A phenylalanine on one of the target's helices lay at the centre of this binding site, with acidic and polar side chains around it. The target was an Hpt domain-containing protein from Sulfuricurvum sp., and the binder was a nanobody.

Target sequence: MMDNTLYIEGIDIKSALGRVAGNEKLLRKLLGRFVETQTDAITRIKTAIALNDLETAIRESHTIKGLAGNFGANTLFHNAETLEFLLREPMRDHLDEVLLTLEIEFKQIMKKITVSLAITEVSPQTNLQ

Starting nanobody: QVQLVETGGGLVQAGGSLRLSCAASGSTSNIAFMGWFRQAPGKEREFVATILWYFNKAYYADSVKGRFTISRDNGKNMVYLQMHSLKPEDTAIYYCAALVRDSPGSADSTYYWGQGTQVTVSS

All structures and binding outcomes here were computed, not measured. Residues are numbered sequentially along each chain, without an antibody numbering scheme. Each trial mutated the baseline, the best nanobody up to that point.

## Trial 1: Y54P

The binder's Y54, in CDR2, rested against target H78. Of the baseline and the Y54P variant, the baseline was by far the better predicted binder. The variant could not be placed on the target with confidence. Proline removes the aromatic ring and constrains the backbone, and either change may have upset the loop.

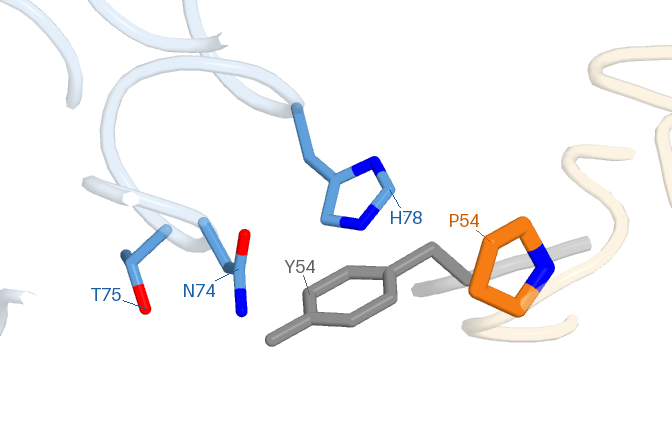
Y54P near target N74, T75 and H78, with the old side chain gray, the new one orange and target residues blue. Only one of the repeated predictions is pictured each time, with dashes for its possible hydrogen bonds; a bond that most other predictions lack is treated as absent in the text.

## Trial 2: T50M

T50, in CDR2, touched the target's central phenylalanine, F85. T50M was a regression in predicted binding. Methionine still met F85 and found no new partner, so its extra length may have crowded the spot.

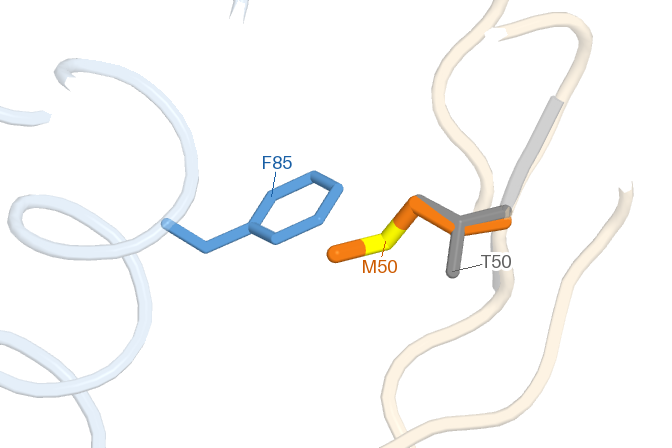
T50M beside target F85.

## Trial 3: Y59V+R101S

Y59, in CDR2, lay across target T82, L86, M91, H94 and V98. R101, in CDR3, touched target F77 and formed a salt bridge with E81. The double variant's predicted binding was judged about equal to the baseline's. Valine reached only M91 and D93, while serine hydrogen-bonded to E81. New contacts from the binder's A32, F33 and L52 may have offset the losses.

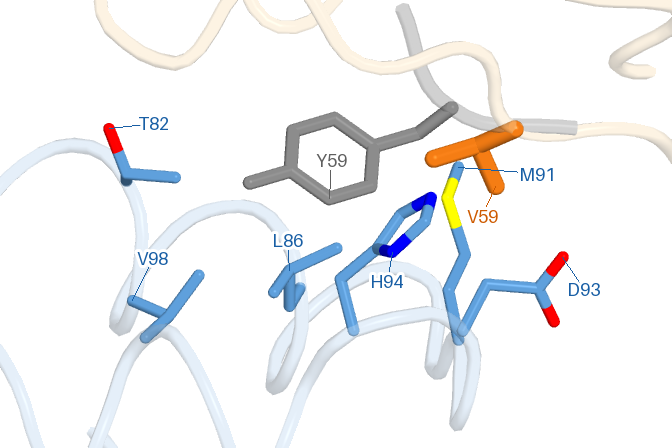
Y59V with target T82, L86, M91, D93, H94 and V98.

## Trial 4: Y59R+A107I

This trial changed Y59 again, along with A107, a CDR3 residue that touched target H62 and K65 and hydrogen-bonded to the latter through its backbone. Of the two designs, the baseline was predicted to bind far better. No reliable arrangement emerged for the variant. A charge on a largely nonpolar patch or a branched side chain in tight quarters could each have been responsible.

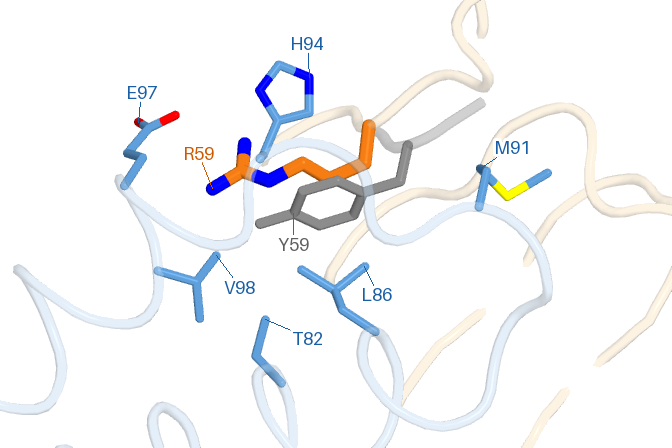
Y59R with target T82, L86, M91, H94, E97 and V98.

## Trial 5: Y54Q+Y111W

Y54 leaned on target H78, while Y111, in CDR3, only grazed target F85 and E89. The pair brought a large regression in predicted binding. Glutamine kept contact with H78 and added a hydrogen bond, and tryptophan settled against F85, so the contacts hardly explained the drop. Both replacements of Y54 had now fared badly, suggesting that its ring mattered, though tryptophan may have shared the blame.

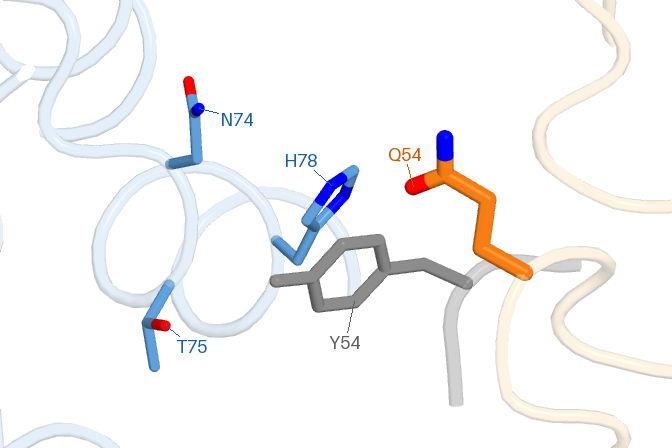
Y54Q near target N74, T75 and H78.

## Trial 6: Y59I

Y59I alone replaced the ring that spanned the target from T82 to V98. Computed binding was judged equivalent to the baseline's. Isoleucine kept only M91 and H94, but the binder's R45 gained a salt bridge with target E89, and Y54 a hydrogen bond to target T75, perhaps compensating.

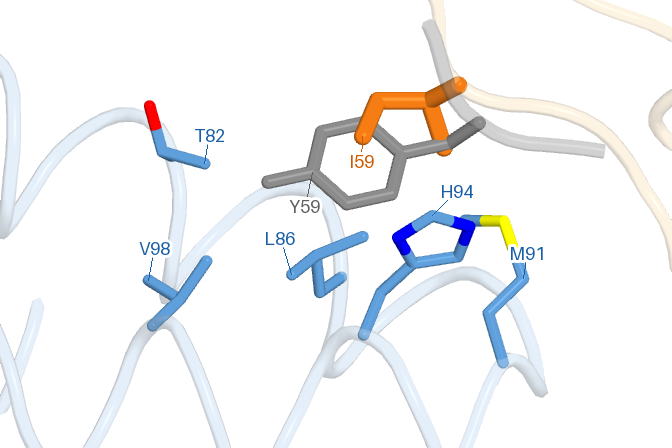
Y59I with target T82, L86, M91, H94 and V98.

## Trial 7: Y59Q

Y59Q put a polar amide on the same largely nonpolar patch. Neither variant nor baseline was clearly the better predicted binder. Glutamine touched target M91 and D93, and the binder's L52 picked up target F85 and H94. Despite its broad footprint, the tyrosine seemed replaceable.

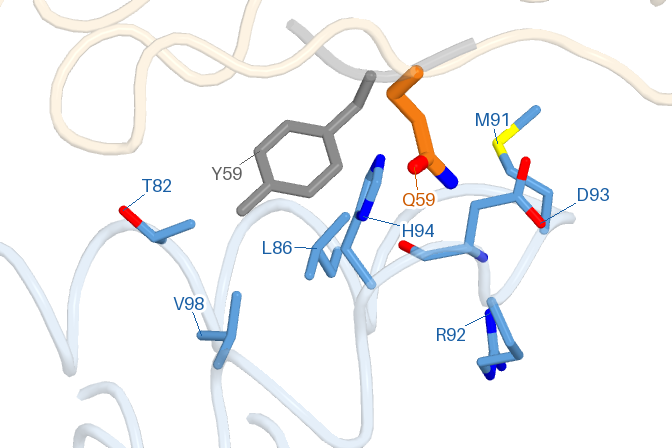
Y59Q with target T82, L86, M91, R92, D93, H94 and V98.

## Trial 8: T50P+Y59F

T50 sat against target F85, and Y59 covered the neighbouring patch. T50P+Y59F brought essentially no change in predicted binding. Proline still touched F85, and phenylalanine kept all of the tyrosine's partners. The hydroxyl at 59 appeared dispensable, and compact proline may have fitted where methionine had not.

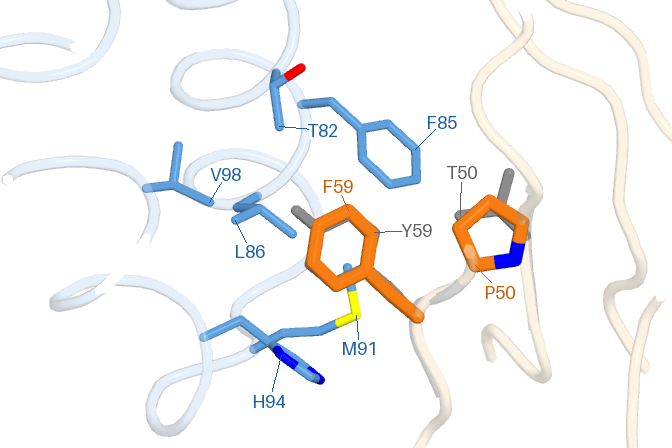
T50P+Y59F with target T82, F85, L86, M91, H94 and V98.

## Trial 9: Y111F

Y111F removed the hydroxyl from a residue that only brushed target F85 and E89. Its predicted binding was judged worse than the baseline's. Phenylalanine made no lasting contact, and the binder's A107 slipped from its side-on contact with target K65. A polar tip within reach of E89 may have been useful.

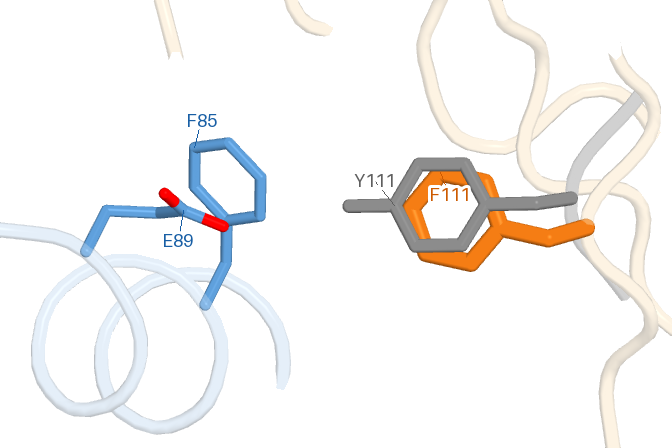
Y111F near target F85 and E89.

## Trial 10: F55E

F55, in CDR2, lay against target H78 and N79. Between the baseline and F55E, the better predicted binder was the baseline. Glutamate found no steady partner, and a new hydrogen bond from the binder's Y111 to target E89 apparently did not make up for the lost ring.

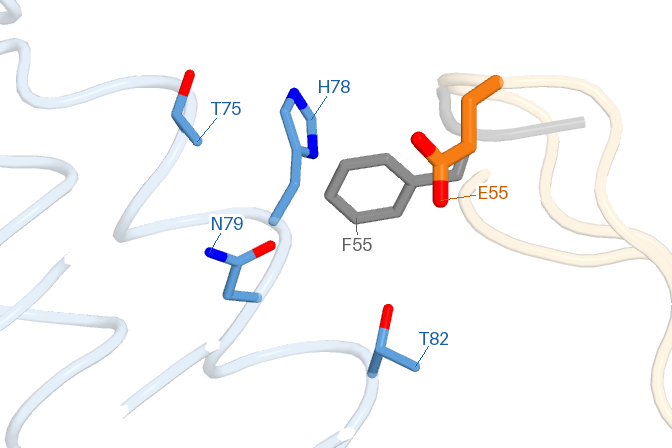
F55E near target T75, H78, N79 and T82.

## Trial 11: A32D

A32, in CDR1, made only glancing contact with target E81. A32D was a step back in predicted binding. Aspartate brought a negative charge up against E81, and the binder's R101 lost its salt bridge to that glutamate. Repulsion probably outweighed new CDR2 contacts with target T75.

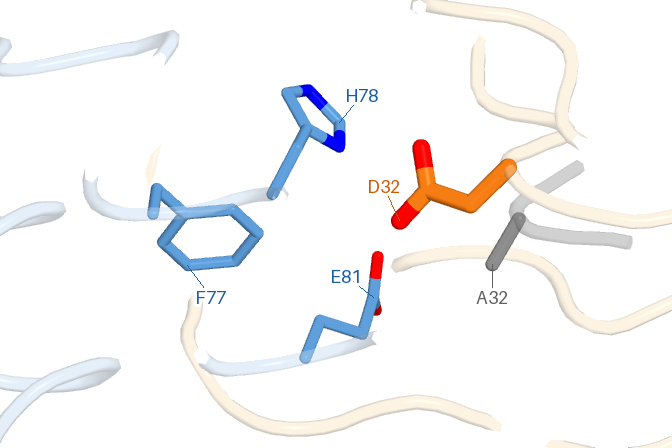
A32D with target F77, H78 and E81.

## Trial 12: G105Y

G105, in CDR3, skimmed target R19, G69 and F77. The G105Y variant was judged better in predicted binding and became the baseline. Tyrosine lay against target N74, F77 and H78 and hydrogen-bonded to H78. The ring probably covered surface that glycine, lacking a side chain, had left unused.

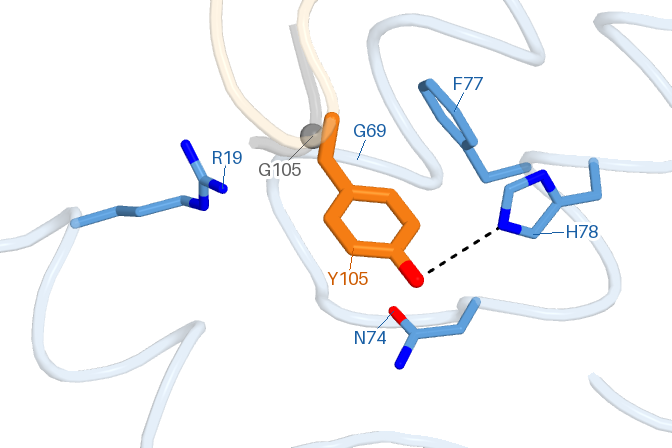
G105Y with target R19, G69, N74, F77 and H78.

## Trial 13: A107L

In the new baseline, A107 touched target H62 and kept its backbone hydrogen bond to target K65. Set against A107L, the baseline was the better predicted binder. Leucine reached target H62, K65 and G66, but the backbone bond disappeared, and the binder's R101 and Y105 lost their hydrogen bonds to target H78. The nonpolar bulk may have shifted the loop.

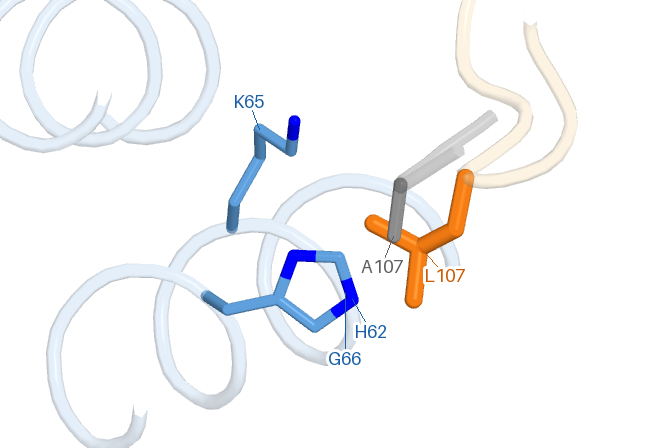
A107L with target H62, K65 and G66.

## Trial 14: A107N+Y111R

A107 again started beside target H62 and K65, and Y111 by now hydrogen-bonded to target E89. A107N+Y111R improved predicted binding, and both mutations were carried forward. Asparagine touched the same residues as leucine had, but also hydrogen-bonded to K65 and to the side chain and backbone of H62. Arginine formed a salt bridge with E89. Both plausibly suited their polar partners, though neither was tested alone.

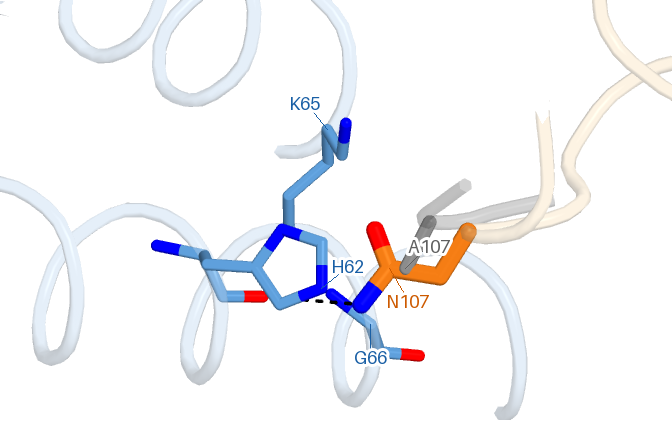
A107N with target H62, K65 and G66.

## Trial 15: L52H

L52, in CDR2, touched target T82. With L52H, predicted binding was judged better, and the mutation joined the baseline. Histidine lay against target H78 and hydrogen-bonded to E81, although the binder's Y105 lost its hydrogen bond to H78. A ring able to donate a hydrogen bond probably suited this polar stretch better than leucine.

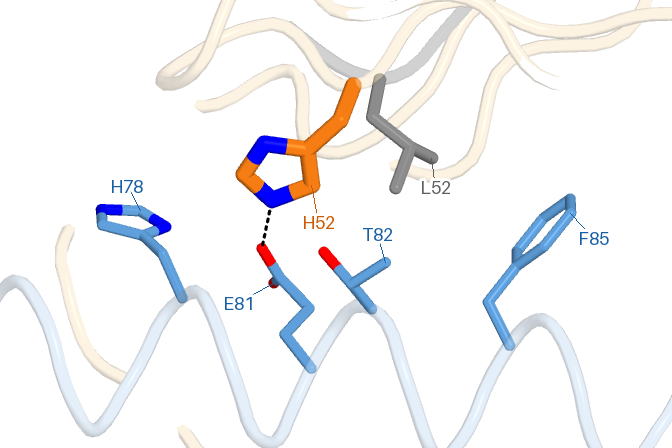
L52H with target H78, E81, T82 and F85.

## Trial 16: F33Y

F33, in CDR1, nestled against target E81, T82 and F85. Of the baseline and F33Y, the baseline was predicted to bind far better. Tyrosine stayed against E81 and F85 and hydrogen-bonded to the backbone of E81 and T82. The contacts did not explain so large a loss, though the hydroxyl may have been costly to bury against a helix.

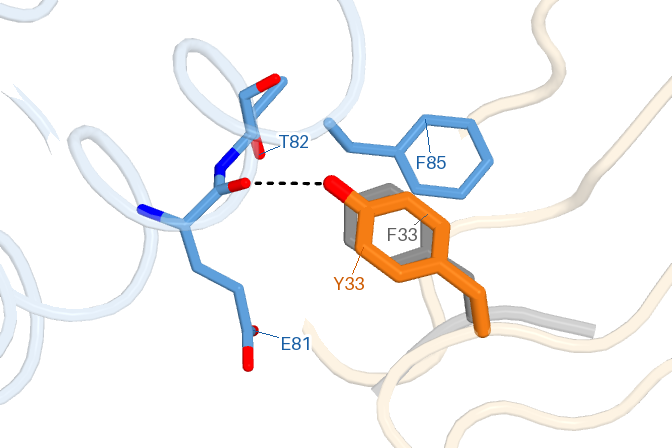
F33Y with target E81, T82 and F85.

## The final design

The best design carried L52H+G105Y+A107N+Y111R. It was predicted to bind far better than the starting nanobody, and its interface was modelled with confidence.

Final nanobody: QVQLVETGGGLVQAGGSLRLSCAASGSTSNIAFMGWFRQAPGKEREFVATIHWYFNKAYYADSVKGRFTISRDNGKNMVYLQMHSLKPEDTAIYYCAALVRDSPYSNDSTRYWGQGTQVTVSS

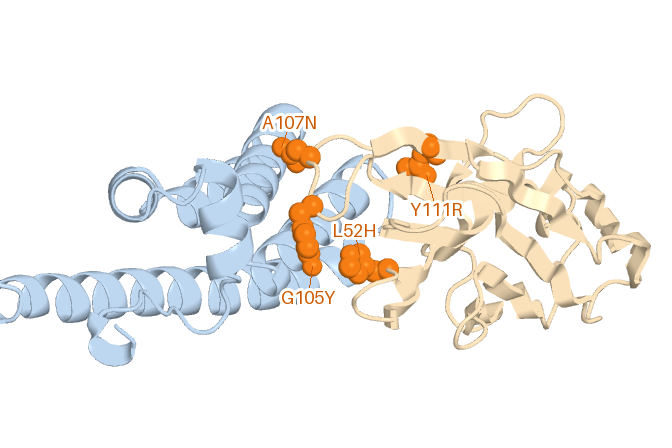
The final complex, with the target pale blue, the binder pale orange and the mutated side chains as orange spheres.

## What the predictions favored

At the centre, target F85 was surrounded by the binder's F33, F47, T50 and L99. The predictions favored phenylalanine at 33 and a compact side chain at 50. Around target F77 and H78 they favored rings: histidine at 52, tyrosine at 54 and 105, and phenylalanine at 55.

The target's acids were met by hydrogen-bond donors and positive charges: E81 by H52 and R101, E89 by R111, E97 by K57, and D93 by the binder's K65. Asparagine at 107, facing target H62, was favored together with R111. Position 59 tolerated several uncharged side chains without gain.

The predictions argued against an acid at 32 or 55, proline at 54, methionine at 50, leucine at 107, phenylalanine at 111 and an added hydroxyl at 33. Y59R+A107I and Y54Q+Y111W were strongly disfavored as pairs. Extra contacts alone did not assure better predicted binding, and the gains came with side chains whose shape and polarity appeared to match the surface opposite.